Mutating a minibinder against a secondary thiamine-phosphate synthase enzyme

The target is a secondary thiamine-phosphate synthase enzyme from Basidiomycota, or possibly one domain of it.

Target sequence: MPAQKTFTLASRGKGCHLVQSEVEREIGDMLRGVQVGILTLFIQHTSAALSLNENFDRDVRTDMDMALDHAVPESLPWRHTDEGPDDSASHTKASLIGPSLTIPITQGHMNLGTWQGIYLCEFRRAKHARRLVATVLP

Starting binder sequence: MIEIKIPKAEVPSNFNPWLVISKALKEKGVENVRLFSPDEVKEKALKVIAESEDGRKFEVLIYKDGDIEIKQIN

Predicted structure:
């Protein structure tokens, strides 16, 4: 039957973070017995995002964070300025990357590629604990 | 104590590595494993922890060249 769980990731500052193991700890039991299904992950925030990217080389994470800063600089003439200098750029980065992931479930496991991992992209410099909703559709 | 080595040549190129690991453990009588990728890579290998329902734990190393090593750690 379908299952759903809301959970909060550990507090993190700005960066693209590999959070695969944390997600597995929170929702891995929900995958048991699902031979073919879909896992969705949804981030309930407007200034952080979810992505799938390389789990091997840490430089990919550092490069991604740097490249997103170049693509969406804090120096643009943002009109939304009430929540500090990094907030408005974070909103746009979050929309560019996206708030959700669709991951196949096969024989009780996330059917990811060998080098593919779940990223939390935190765009705010201050540490935030981000809330996710996981939904399993068998 | 279980130790399994899976050379790259024996890993199907289009197969999910998590299924390869799970199947190899099942062939040794270890059922219903959960797989946990760590946040960092150690010494040119992705380190994954597998935990079975019966409490056995395994260190799984997935090397960049495609070799896989599985070793029981408890």
């Amino acid at each position: 039957m379908p299952a759903q769980k809301t959970f909060t990731l550990a507090s993190r500052g700005k960066g693209c973070h590999l959070v695969q193991s944390e997600v597995e700890r929170e929702i891995g039991d929900m995958l048991r017995g699902v031979q073919v299904g879909i896992l969705t992950l949804f981030i309930q925030h407007t200034s952080a995002a979810l992505s799938l990217n390389e789990n091997f080389d840490r430089d990919v994470r550092t490069d991604m964070d740097m490249a997103l800063d170049h693509a969406v600089p804090e120096s643009l003439p943002w009109r939304h300025t009430d929540e500090g200098p990094d907030d408005s750029a974070s909103h746009t980065k979050a929309s560019l990357i996206g708030p959700s992931l669709t991951i196949p479930i096969t024989q009780g496991h996330m059917n990811l590629g060998t080098w593919q991992g779940i990223y939390l992209c935190e765009f705010r410099r201050a540490k935030h604990a981000r809330r996710l909703v996981a939904t399993v559709l068998p | 104590m279980i130790e399994i080595k899976i050379p790259k040549a024996e890993v199907p190129s289009n197969f999910n590595p998590w299924l390869v690991i799970s199947k190899a453990l099942k062939e040794k009588g270890v059922e219903n494993v959960r797989l946990f990728s760590p946040d960092e890579v150690k010494e040119k290998a992705l380190k994954v922890i597998a935990e079975s329902e019966d409490g056995r734990k395994f260190e799984v190393l997935i090397y960049k060249d495609g070799d896989i090593e599985i070793k029981q750690i408890n």

All structures and outcomes here are computed predictions, and none has been tested by experiment.

1. The binder's Ile62, on a strand, rests against the target's Thr114 and Trp115. What happens to predicted binding if we mutate Ile62 to Arg? It gets weaker, and the mutant cannot be placed on the target with confidence. A long, charged side chain probably suits this uncharged, partly aromatic patch poorly. The starting sequence remains the working design.

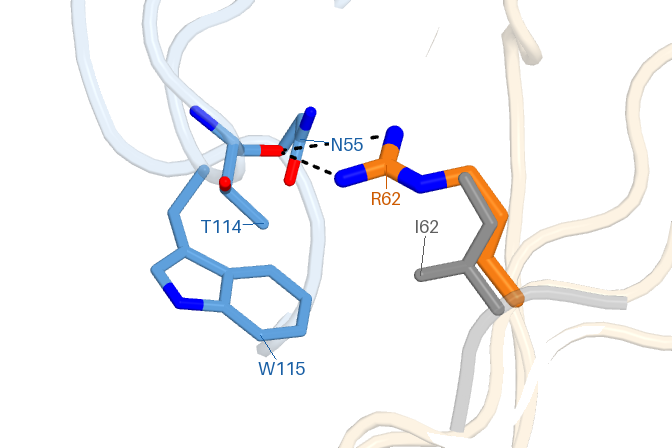
Ile62 to Arg beside the target's Asn55, Thr114 and Trp115, with the old side chain gray, the new one orange and target residues blue, as in all close-ups. In every panel, a dashed line is a polar contact in that particular model; a bond that most other predictions lack is treated as absent in the text.

2. Pro17, in the binder's first helix, lies against the target's Thr114. Is Pro17 to Tyr better, worse or a tie? The prediction is a tie, so Pro stays. Tyr also lies against Thr114. The binder's Trp18 picks up contacts while its Leu19 and Ser22 give some up, so the larger ring may simply trade one fit for another.

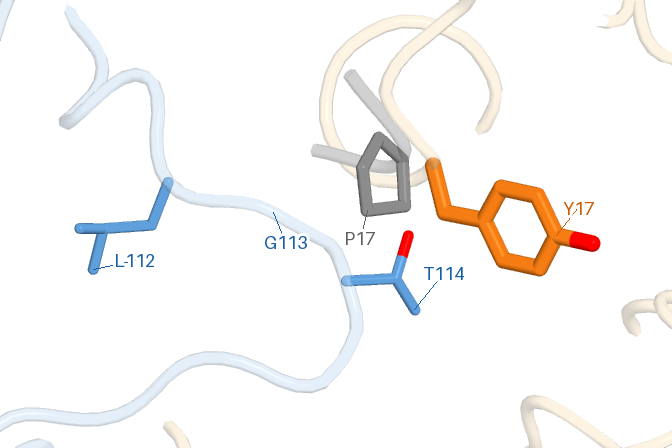
Pro17 to Tyr, with the target's Leu112, Gly113 and Thr114.

3. Phe36, on the binder's second strand, covers Glu24 and Arg25 of a target helix. How would you rate Phe36 to Asn? Most likely harmful: predicted binding is weaker, and no reliable complex emerges. Even charged residues have nonpolar stems, and a broad ring can presumably cover them as an amide cannot. Phe stays.

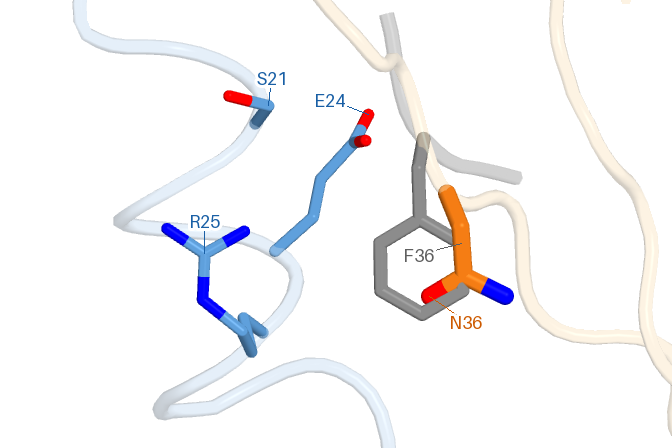
Phe36 to Asn, with the target's Ser21, Glu24 and Arg25.

4. Asn16, just before the binder's first helix, hydrogen bonds to the target's Asn111. Is Asn16 to Ser worth pursuing? Yes, it is predicted to bind better, and it becomes the working design. Ser keeps that bond and, in this model, also reaches the backbone of the target's Leu112. The binder's Trp18 and Leu19 settle against the target's Leu112 and His109, respectively, so the gain may reflect how the helix sits more than any single bond.

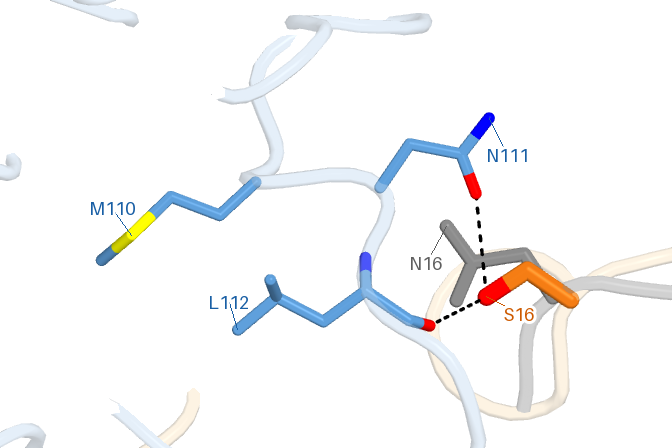
Asn16 to Ser, with the target's Met110, Asn111 and Leu112.

5. The binder's Arg34, on the second strand, forms salt bridges with the target's Glu24 and Asp29 and hydrogen bonds to the backbone of Glu24 and Arg25, though it lies near the like-charged Arg32. We need a binder at least as good as the working design; does Arg34 to Lys clear that bar? No, it is predicted to fall short and is dropped. Lys touches Glu24, Gly28 and Asp29 but keeps only the Asp29 salt bridge. It may carry the cost of a charge at the interface without the hydrogen bonds that compensate for it.

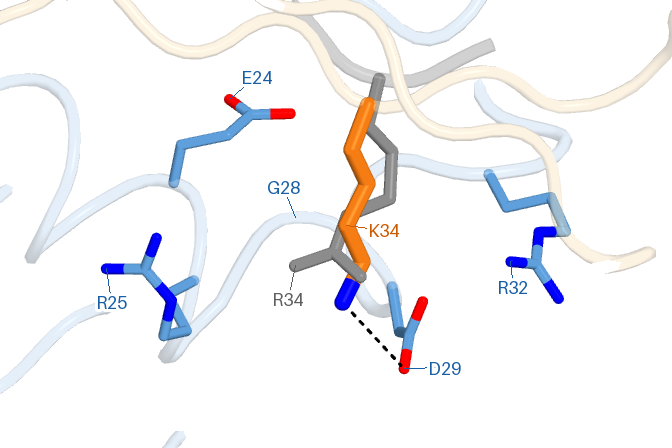
Arg34 to Lys, with the target's Glu24, Arg25, Gly28, Asp29 and Arg32.

6. Ser37, in the binder loop after that strand, hydrogen bonds through its backbone to the target's Ser21. What does Ser37 to Gln do to predicted binding? It improves greatly, and the mutation is kept. Gln retains that bond, adds a backbone bond to the target's Gln20, and lies against Gln20 and Asn55. Its side chain hydrogen bonds to Asn55 and the backbone of Gln116. A neutral amide can both donate and accept, and Gln seems long enough to reach partners that Ser cannot.

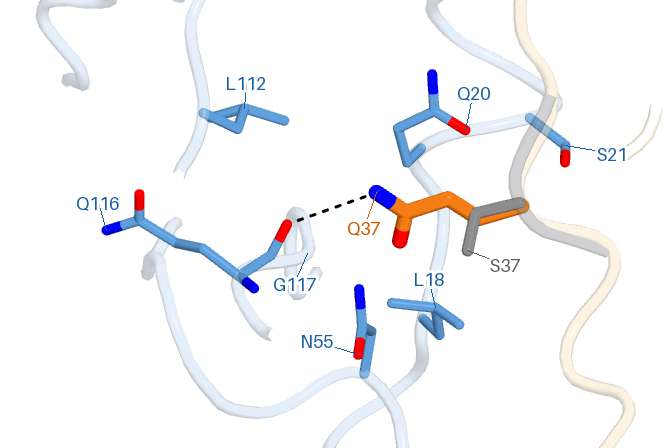
Ser37 to Gln, with target residues including Gln20, Ser21, Asn55 and Gln116.

7. The binder's Pro17 touches the target's Thr114, while its loop residue Asp39 touches the target's Leu18 and forms salt bridges with Arg58 and Arg61. Is Pro17 to Leu together with Asp39 to Glu better, worse or a tie? Far worse, by prediction, with no dependable binding position, and both are discarded. Glu may be too long for the arginine pair, or Leu may disturb the start of the helix. This mutant cannot separate the two.

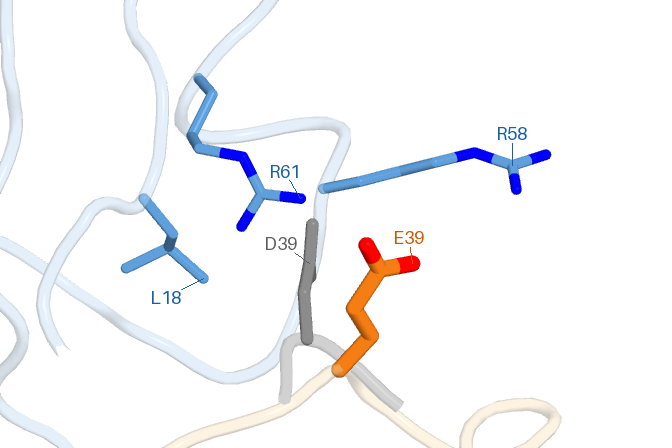
Asp39 to Glu, with the target's Leu18, Arg58 and Arg61.

8. Lys64, in a binder loop, leans on the target's Phe56. How does Lys64 to His rate? Most likely neutral for predicted binding, so Lys stays. His touches both Phe56 and Trp115. Either a lysine stem or a histidine ring appears adequate beside these aromatic residues.

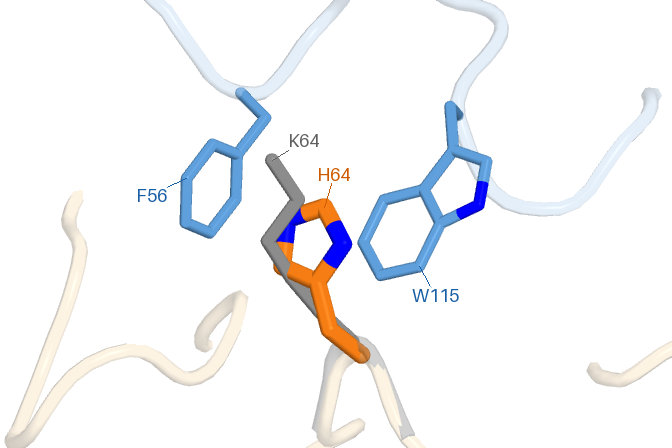
Lys64 to His, with the target's Phe56 and Trp115.

9. The binder's Ser16 hydrogen bonds to the target's Asn111. Is Ser16 to Gln worth taking further? Not for binding, which is predicted to be about the same, and Ser is retained. Gln touches Asn111 without the hydrogen bond, while elsewhere the binder's Glu51 gains a salt bridge to the target's Arg25. Neither small size nor that hydrogen bond seems essential here.

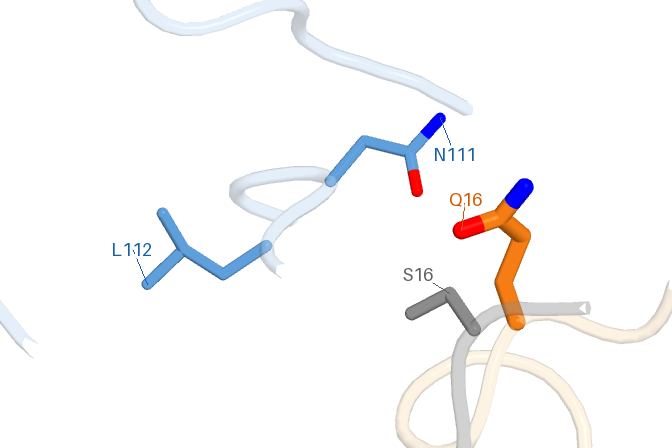
Ser16 to Gln, with the target's Asn111 and Leu112.

10. The binder's Gln37 links the target's Gln20, Ser21, Asn55 and Gln116. Does Gln37 to Arg at least match the working design? No, it is predicted to fall far short, so Gln stays. Arg forms a salt bridge with the target's Glu24 and a hydrogen bond to the backbone of Met110, but leaves Asn55 and Gln116. The binder's Trp18 and Leu19 also lose contacts. The new salt bridge apparently cannot replace the amide's fit.

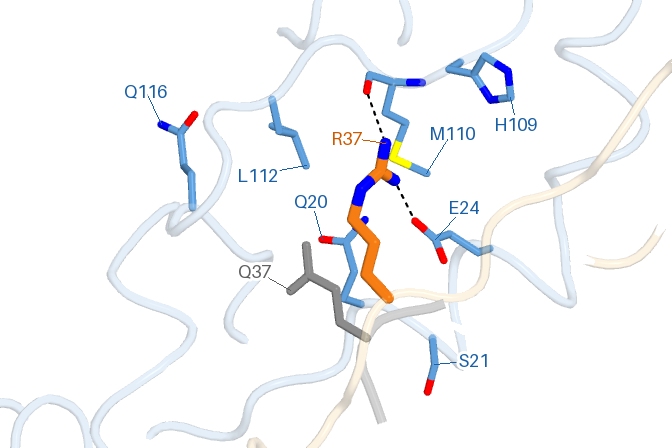
Gln37 to Arg, with target residues including Gln20, Ser21, Glu24, Met110 and Gln116.

11. The binder's helix residue Leu19 touches the target's Thr106 and His109, and its Arg34 pairs with the target's Glu24 and Asp29 near Arg32. What happens if we combine Leu19 to Ile with Arg34 to Leu? Predicted binding improves, and both enter the working design. Ile19 touches Thr106 and Gln107, while Leu34 lies on Glu24 and Gly28. The binder's Trp18 and Leu35 gain hydrogen bonds to the target's Gly113 and Glu24. Leu may suit the surface left open by Gly28 while avoiding repulsion from Arg32, but neither mutation can be credited alone.

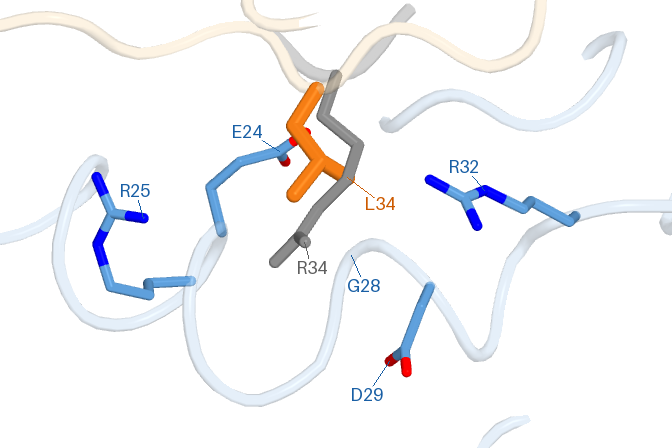
Arg34 to Leu, with the target's Glu24, Arg25, Gly28, Asp29 and Arg32.

12. Asn32, in a binder loop, touches the target's Arg32 and hydrogen bonds to it through the backbone. Would you call Asn32 to Thr better, worse or a tie? It is predicted to be far worse and is set aside. Thr contacts the target's His109 instead, and the salt bridge from the binder's Glu51 to the target's Arg25 disappears. Asn tolerates backbone shapes that branched Thr disfavors, so the loop may have shifted.

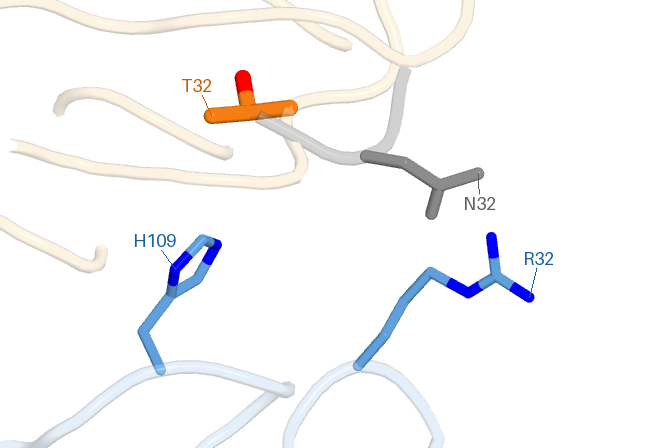
Asn32 to Thr, with the target's Arg32 and His109.

13. The binder's Ser16 still hydrogen bonds to the target's Asn111. How would you rate Ser16 to Asp? Most likely very harmful: predicted binding is far weaker and the binder's placement is uncertain, so Ser stays. Since Asn, Ser and Gln are all accommodated, charge is a likelier cause than size, perhaps because a carboxylate sits badly near the target's backbone carbonyls.

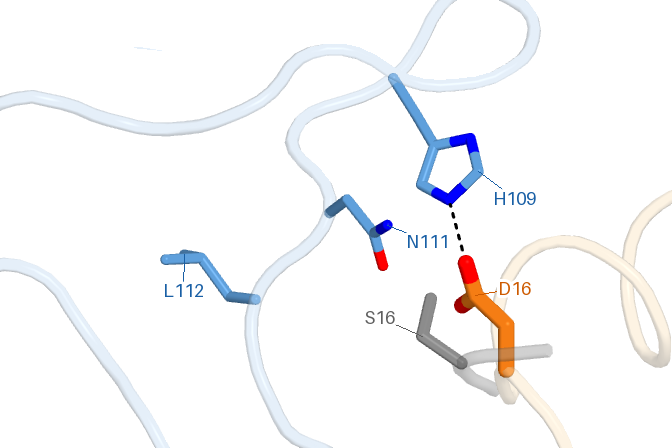
Ser16 to Asp, with the target's His109, Asn111 and Leu112.

14. The binder's Ile62 now only grazes the target's Thr114 and Trp115. Is Ile62 to Leu worth pursuing? Not for binding, as the prediction hardly changes, and Ile is kept. Leu makes equally light contact. Given the earlier Arg mutant, nonpolar character probably matters more here than exact shape.

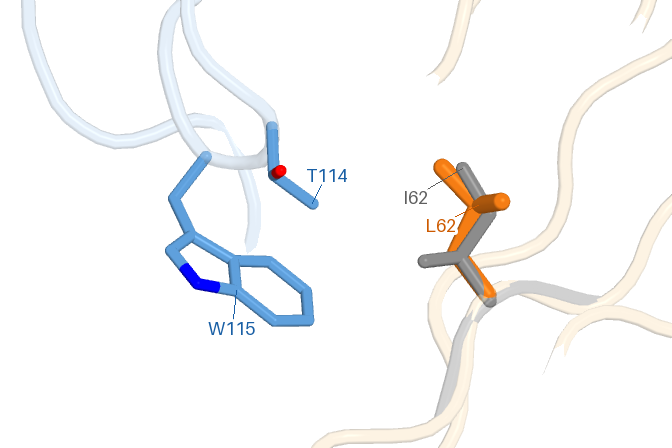
Ile62 to Leu, with the target's Thr114 and Trp115.

15. The binder's Asp39 touches the target's Leu18 and pairs with Arg58 and Arg61. Does Asp39 to Arg meet the standard of the working design? No, it misses by a wide predicted margin, and Asp stays. The backbone bond to Arg58 survives, but the salt bridges vanish and the new charge lies near the target's Arg12. Attraction has probably turned to repulsion in this positive patch.

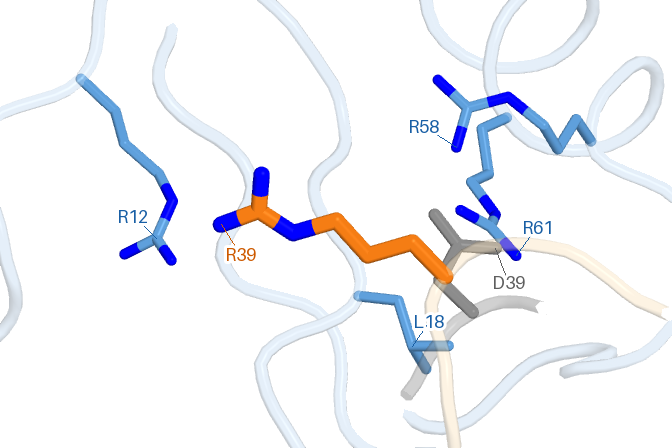
Asp39 to Arg, with the target's Arg12, Leu18, Arg58 and Arg61.

16. The binder's Phe36 spans the target's Ser21, Glu24 and Arg25. What follows from Phe36 to Gln? Predicted binding gets much weaker, so Phe remains. Gln scarcely reaches those residues, and the neighboring binder residues lose hydrogen bonds: Leu35 to the target's Gln20, and Gln37 to Gln20 and Gln116. As with Asn, an amide seems a poor substitute for the ring, which may also hold its neighbors in place.

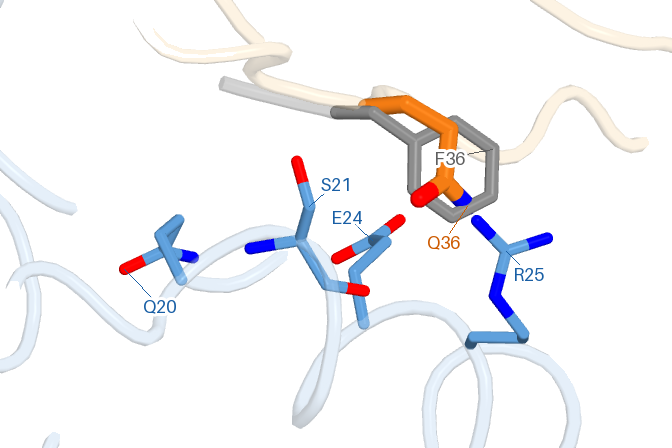
Phe36 to Gln, with the target's Gln20, Ser21, Glu24 and Arg25.

17. The binder's strand residue Leu35 touches the target's His109 and hydrogen bonds through its backbone to Gln20 and Glu24, while its Lys64 rests on the target's Phe56 and Trp115. Is Leu35 to Asp with Lys64 to Gln better, worse or a tie? Far worse in the prediction, with no trustworthy complex, and neither is kept. Replacing a nonpolar contact with a negative charge near Glu24 is a plausible cause, though Gln64 may contribute.

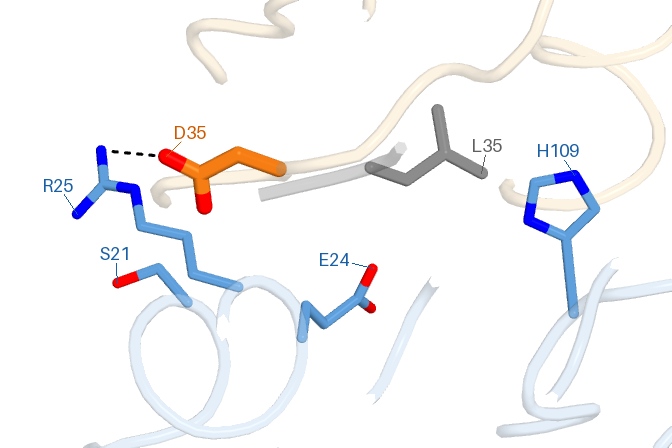
Leu35 to Asp, with the target's Ser21, Glu24, Arg25 and His109.

The best design overall is mutant 11, which carries Asn16 to Ser, Leu19 to Ile, Arg34 to Leu and Ser37 to Gln. It is predicted to bind far better than the start, with a confidently modelled interface.

Final binder sequence: MIEIKIPKAEVPSNFSPWIVISKALKEKGVENVLLFQPDEVKEKALKVIAESEDGRKFEVLIYKDGDIEIKQIN

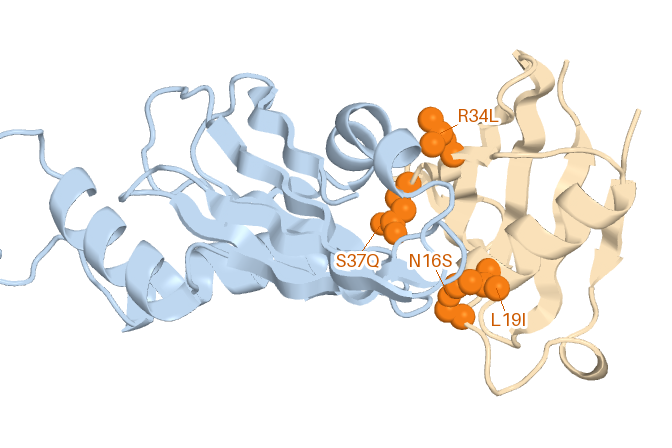
The final complex, with the target pale blue, the binder pale orange and the side chains that differ from the start as orange spheres.

Against this target, the predictions favor a nonpolar binder strand along the target helix bearing Gln20 to Arg25: Leu34, adopted together with Ile19, then Leu35 and an aromatic Phe36. Just beyond it they favor Gln37, whose neutral amide reaches the target's Asn55 and Gln116, and Asp39, whose negative charge meets the target's Arg58 and Arg61. The binder's Asn32 is best left beside the target's Arg32.

The binder's first helix supplies another modelled contact area, with Trp18, Ile19 and Ser22 meeting the target between Thr106 and Thr114, although Trp18 and Ser22 were never varied. Binder position 16 favors a neutral polar residue, Ser or Gln. There is also latitude for Pro or Tyr at 17, Ile or Leu at 62, and Lys or His at 64.

The predictions argue against Asp at binder position 16, Thr at 32, Lys at 34, amides at 36, and Arg at 37, 39 or 62. They also disfavor Leu17 with Glu39 and Asp35 with Gln64, each tested only as a pair. Although the target offers many charges, the predictions favor close packing and well-placed neutral hydrogen bonds over adding a salt bridge wherever one is possible.